Researcher: A serine at the start of a helix, where acyl carrier proteins typically bear their phosphopantetheine arm, marks this site. The target is an acyl carrier protein from Micromonospora echinofusca, and the binder is a nanobody.

Target: MTGAAEGAEDSHQRILVALVRARGFPQADGDDDLLALGLTSLDLLQLGADIEKEFGVPVDLGVLLAAPSIDSLAGVLRGGAQDEAAAT

Starting nanobody: QVQLQESGGGLVQAGGSLRLSCAASGSTSSIEAMGWYRQAPGKQRELVAHSLSDGRLFYADSVKGRFTISRDNAKNTVYLQMNSLKPEDTAVYYCNALRWVGPDQLERYWGQGTQVTVSS

How do they meet?

Modeller: Every structure and binding outcome here is computed, and none is measured. With the nanobody numbered sequentially, its CDR3 lies against the target's Asp33, Leu35, Ser41 and Leu65, while CDR2 covers the target's Asp60, Gly62, Val63 and Ala66. Each variant is compared with the baseline, the best design so far.

Researcher: What does G55S/R56K/Y59I in CDR2 do?

Modeller: It comes out behind in the prediction. In the starting binder, Arg56 forms a salt bridge with target Asp60, Tyr59 rests on target Glu84, and Gly55 has no lasting contact. The variant cannot be placed reliably. The shorter lysine may reach Asp60 less well, but any of the swaps could be responsible.

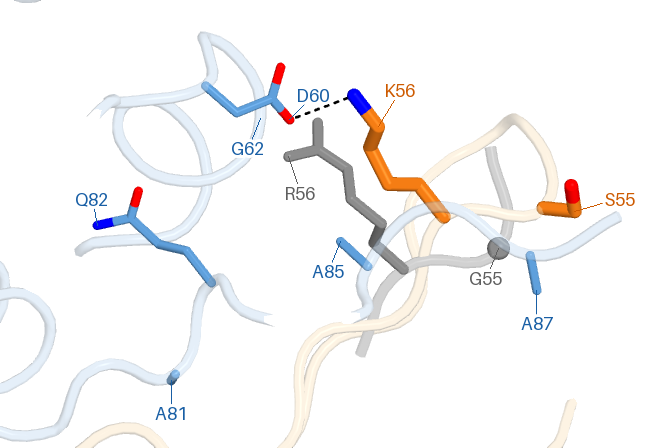
R56K and G55S near target Asp60, Gly62 and Gln82, with old side chains gray, new ones orange and target residues blue. These views use one predicted model apiece and draw its polar contacts as dashes; the discussion ignores those that don't recur across predictions.

Researcher: And L52Y, also in CDR2?

Modeller: It is predicted to impair binding. Binder Leu52 only grazes target Gly62, and with tyrosine no dependable arrangement emerges. A rigid ring may be hard to fit against that helix.

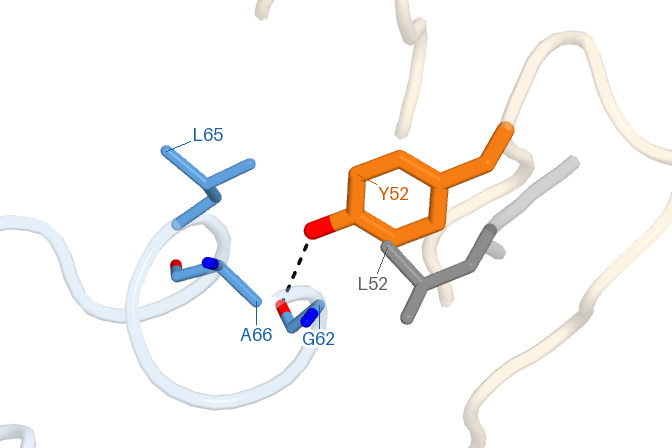
L52Y beside target Gly62, Leu65 and Ala66.

Researcher: What about E32L/L98V/D104Q, spanning CDR1 and CDR3?

Modeller: That is predicted to improve binding and becomes the baseline. Binder Leu32 reaches target Leu65, where glutamate had no steady partner, and Val98 keeps the old leucine's contact with that same residue. Binder Gln104 retains the backbone-to-backbone hydrogen bond with target Ser41, but loses aspartate's additional bond to it and the contact with target Thr40. No single swap can take the credit.

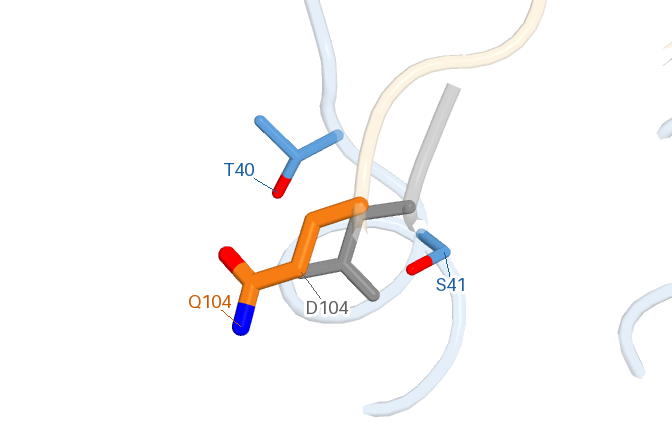
D104Q beside target Thr40 and Ser41.

Researcher: How does Y59R in CDR2 fare?

Modeller: It comes out ahead in the prediction and is carried forward. Binder Tyr59 by now only brushes target Gln82, and arginine makes no persistent contact, so the contacts don't explain the gain. Added positive charge might suit this acidic target.

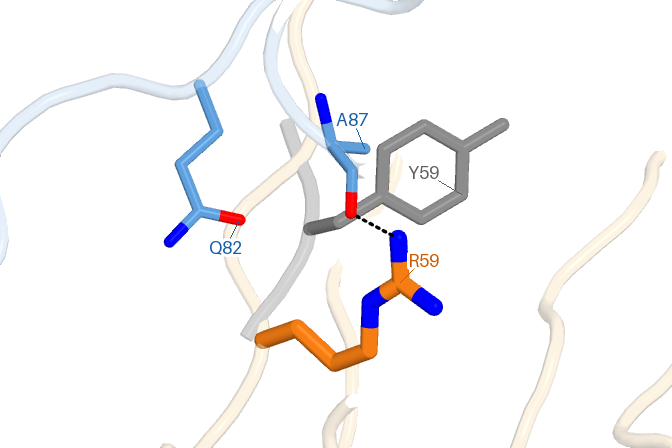
Y59R with target Gln82 and Ala87.

Researcher: What happens with R108A in CDR3?

Modeller: It is predicted to be severely damaging. Binder Arg108 forms a salt bridge with the target's Asp33, lies against its Leu35, and hydrogen-bonds to its backbone at Leu65 and Ala67. Alanine has neither the charge nor the side-chain donors for this, which probably explains why no credible complex emerges.

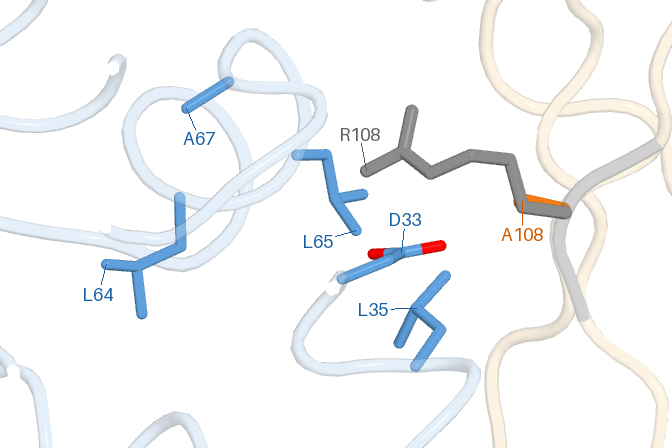
R108A, overlaid on the earlier design's pose, with target Asp33, Leu35, Leu65 and Ala67.

Researcher: And L52M/L106I/R108F, across CDR2 and CDR3?

Modeller: This falls far behind in the prediction, with no trustworthy placement. In the baseline, binder Leu52 sits on target Gly62, and binder Leu106 on target Leu35 and Leu61. Phenylalanine offers bulk but cannot replace Arg108's salt bridge or hydrogen bonds. That is a plausible cause, though the other swaps aren't separated from it.

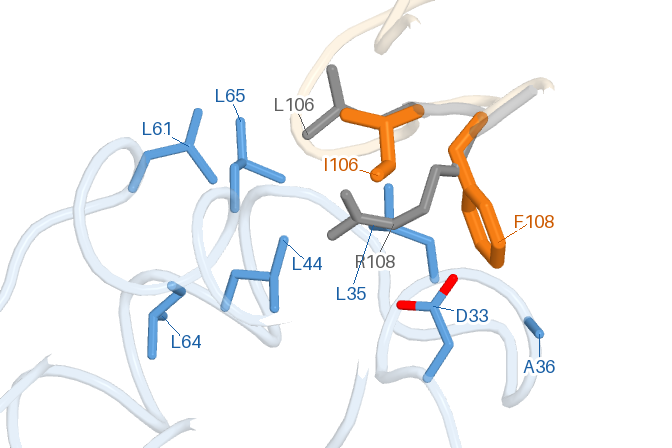
R108F and L106I, overlaid on the earlier design's pose, with target Asp33, Leu35, Leu61 and Leu65.

Researcher: What does V98Q in CDR3 do?

Modeller: It is expected to hurt badly. Binder Val98 nestles against target Leu35 and Leu65, and the glutamine variant has no clear fit. Burying an amide between leucines would probably strip it of water without supplying hydrogen-bond partners.

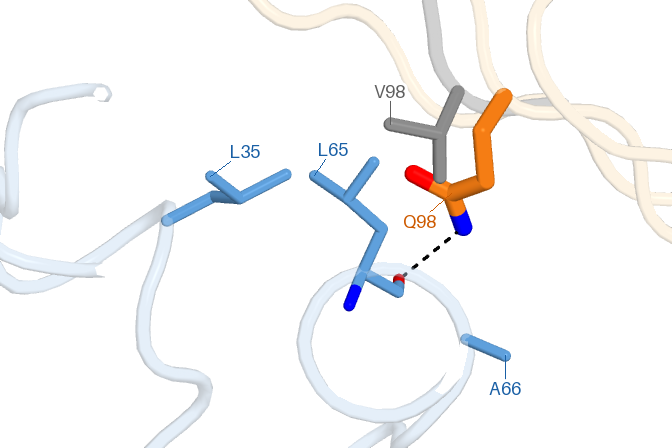
V98Q with target Leu35, Leu65 and Ala66.

Researcher: How about F58W in CDR2?

Modeller: The prediction puts it far behind. Binder Phe58 lies across target Gly62, Val63 and Ala66, whose small size lets a ring approach the helix closely. Tryptophan may be too large for that spot, although the model is too uncertain to show a clash.

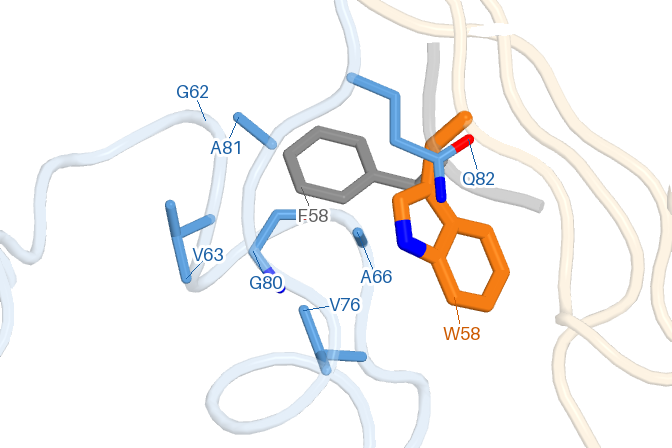
F58W, overlaid on the earlier design's pose, with target Gly62, Val63 and Ala66.

Researcher: L32E restores the original CDR1 residue. What follows?

Modeller: It is predicted to be advantageous and joins the baseline. Binder Leu32 rested on target Leu65, which glutamate scarcely reaches, so the contacts don't account for the gain. The result suggests that the earlier triple swap owed its advantage to L98V, D104Q or both. A favorable combination can carry an unhelpful passenger.

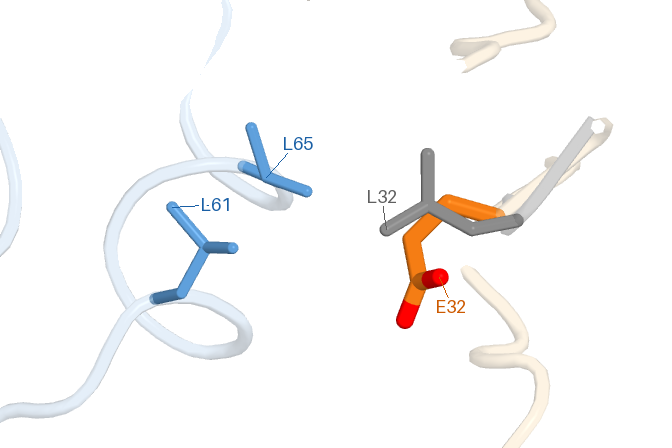
L32E near target Leu61 and Leu65.

Researcher: What about L52F in CDR2?

Modeller: It is expected to hurt. Phenylalanine keeps leucine's contact with target Gly62 and adds target Leu65, but binder His50 loses its hold on target Ala66. Taken with the tyrosine result, this suggests that a ring here disturbs the neighboring fit.

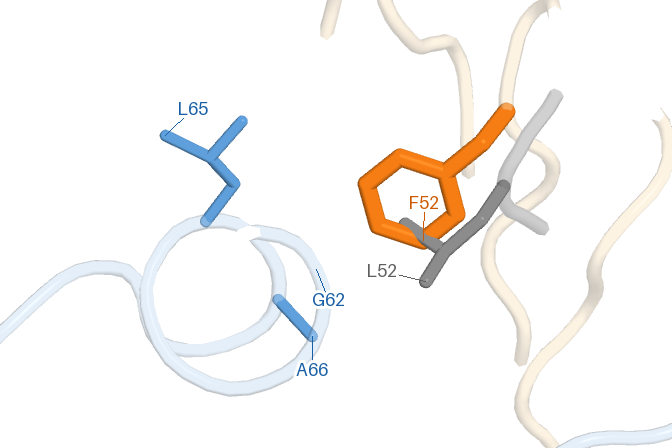
L52F beside target Gly62, Leu65 and Ala66.

Researcher: And L52Q/R59K/Q104T, in CDR2 and CDR3?

Modeller: It is predicted to be tolerated, about level with the baseline, which stays. Binder Gln52 sits on target Gly62 as leucine did and adds a hydrogen bond to its backbone. Binder Lys59 skims target Gly80, where arginine had no steady contact. Binder Thr104 preserves the backbone bond with target Ser41, an interaction that need not depend on a particular side chain.

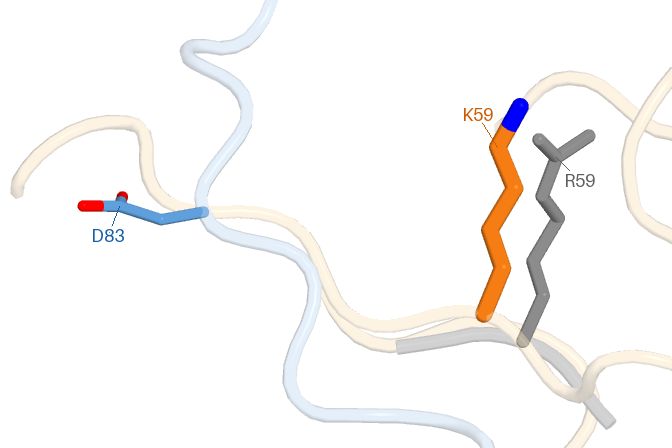
R59K with target Asp83.

Researcher: How does H50K in CDR2 fare?

Modeller: It is predicted to impair binding sharply. Binder His50 rests against target Ala66, and with lysine the complex is poorly defined. A long, charged side chain is probably a poor substitute for a compact ring beside that methyl group.

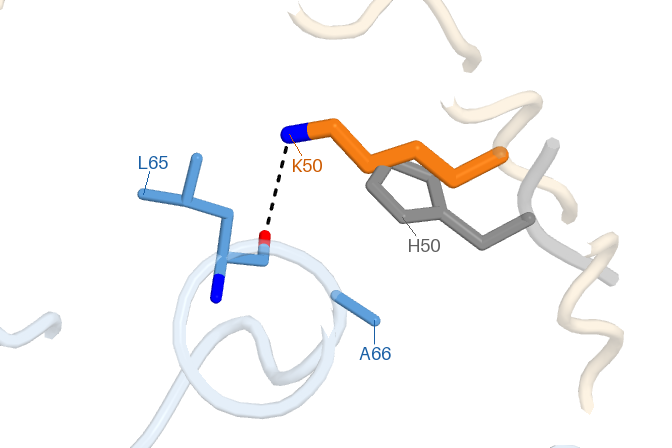
H50K beside target Leu65 and Ala66.

Researcher: What happens with F58P/P103L/Q104R, in CDR2 and CDR3?

Modeller: It comes out far behind in the prediction. Binder Phe58 covered target Gly62, Val63 and Ala81, whereas proline merely brushes target Ala81 and Asp83. Binder position 103 grazes target Ser41 either way, and Arg104 keeps the backbone bond to that serine and gains further hydrogen bonding. Losing the ring looks the likeliest cause, though it isn't isolated.

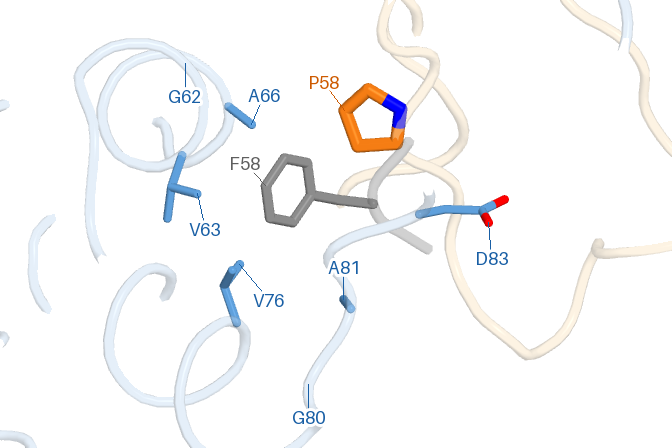
F58P with target Gly62, Val63, Ala81 and Asp83.

Researcher: And S51D/R56L/W100R, in the same loops?

Modeller: That is expected to hurt greatly, and it yields no reliable structure. Binder Ser51 had no stable contact, but Arg56 paired with target Asp60, and Trp100 lay on target Ser41 and Leu61. Removing the salt bridge, replacing the aromatic surface or adding a negative charge could each contribute.

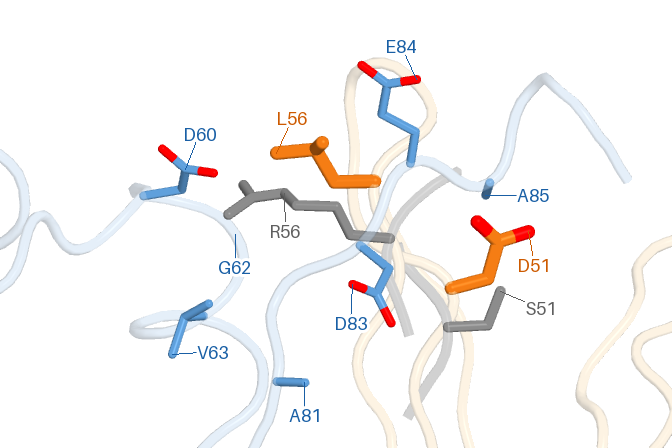
R56L and S51D near target Asp60, Gly62 and Val63.

Researcher: What does E107Q in CDR3 do?

Modeller: It is predicted to be neutral and isn't carried forward. Glutamate and glutamine both make only glancing contact with target Leu35, so this charge seems to matter little.

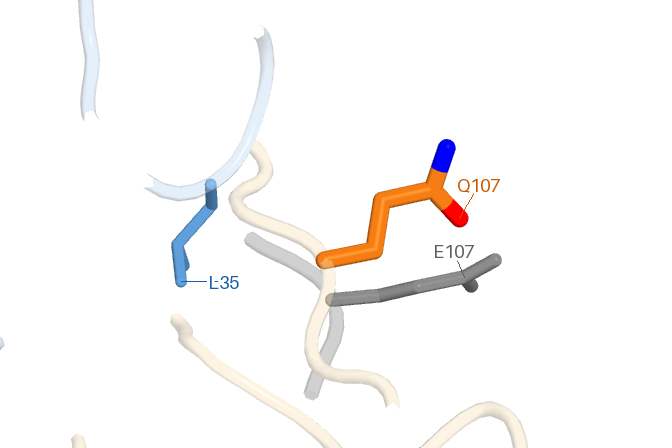
E107Q near target Leu35.

Researcher: How about R56L alone, in CDR2?

Modeller: By itself it is predicted to be highly damaging. The salt bridge with target Asp60 disappears, leucine hardly reaches target Ala85, and binder Trp100 loses contact with target Leu61. The charge pair may therefore help seat the wider interface, and its loss could suffice to explain S51D/R56L/W100R.

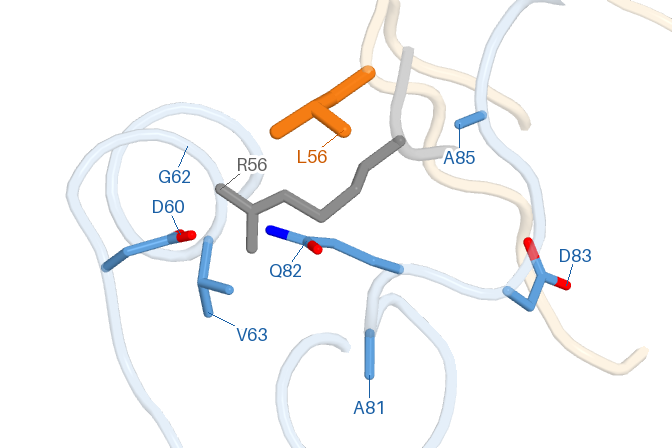
R56L with target Asp60, Val63 and Ala85.

Researcher: And R108K in CDR3?

Modeller: It lands far behind in the prediction, without a convincing placement. Lysine keeps the charge but lacks arginine's flat, branched guanidinium group, which can engage target Asp33 and the target backbone at Leu65 and Ala67 together. Alongside the alanine and phenylalanine variants, this suggests that the position needs arginine's geometry as well as its charge.

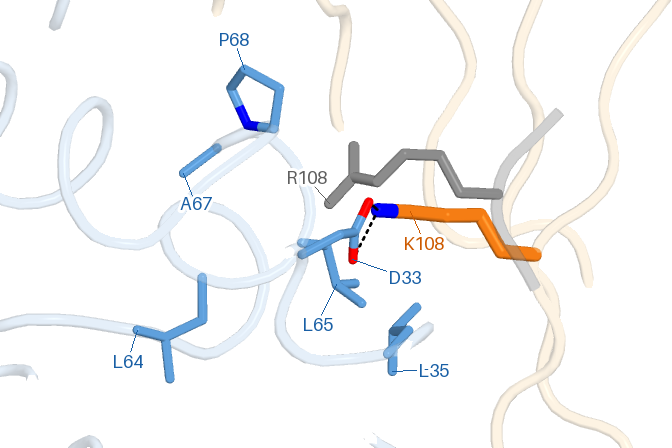
R108K with target Asp33, Leu35, Leu65 and Ala67.

Researcher: What about L52M/V98I, in CDR2 and CDR3?

Modeller: The pair is expected to help and becomes the baseline. Binder Met52 keeps leucine's contact with target Gly62 and extends to target Leu65, while binder His50 stays on target Ala66. Binder Ile98 meets target Leu35 and Leu65 as valine did. Flexible methionine may fit where rings don't, and isoleucine may fill its space better, but their contributions aren't separated.

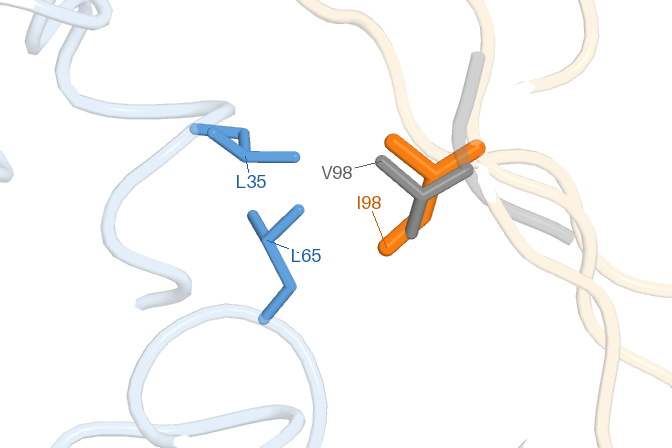
V98I beside target Leu35 and Leu65.

Researcher: Which design is best overall?

Modeller: That one, carrying L52M/Y59R/L98I/D104Q relative to the start. It comes out far ahead of the starting nanobody in the prediction, with moderate confidence in the modelled interface.

Final nanobody: QVQLQESGGGLVQAGGSLRLSCAASGSTSSIEAMGWYRQAPGKQRELVAHSMSDGRLFRADSVKGRFTISRDNAKNTVYLQMNSLKPEDTAVYYCNAIRWVGPQQLERYWGQGTQVTVSS

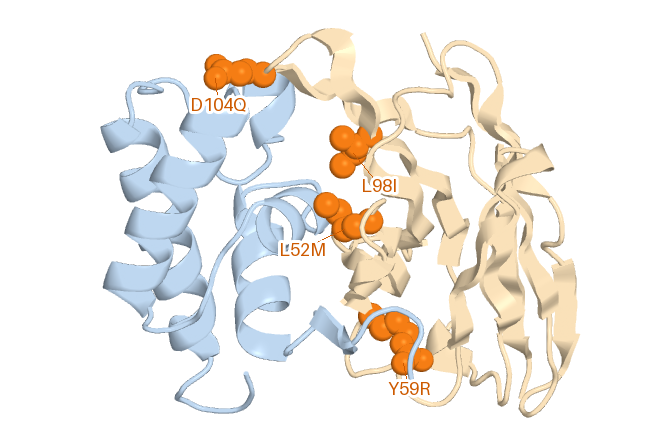
The whole final complex, with the target pale blue, the binder pale orange and side chains that differ from the start as orange spheres.

Researcher: So what does this target want from a binder?

Modeller: The predictions favor arginines flanking a closely fitted hydrophobic patch. Binder Arg108 engages target Asp33 and the nearby backbone, while binder Arg56 pairs with target Asp60. The target helix from Gly62 to Ala66 suits the binder's Phe58 and His50, with a non-aromatic side chain such as methionine at 52. Target Leu35 and Leu65 suit an aliphatic residue such as isoleucine at binder position 98.

The binder's Trp100 and Leu106, and its framework Tyr37 and Trp110, add modelled packing, though no variant isolates their value. Binder position 104 looks more permissive, holding target Ser41 through its backbone, and arginine is favored over tyrosine at 59 despite having no steady contact.

In the binder, the predictions argue against replacing Arg56 or Arg108, even with lysine at 108. They also disfavor aromatic rings at 52, lysine at 50, glutamine at 98, and enlarging or removing the ring at 58.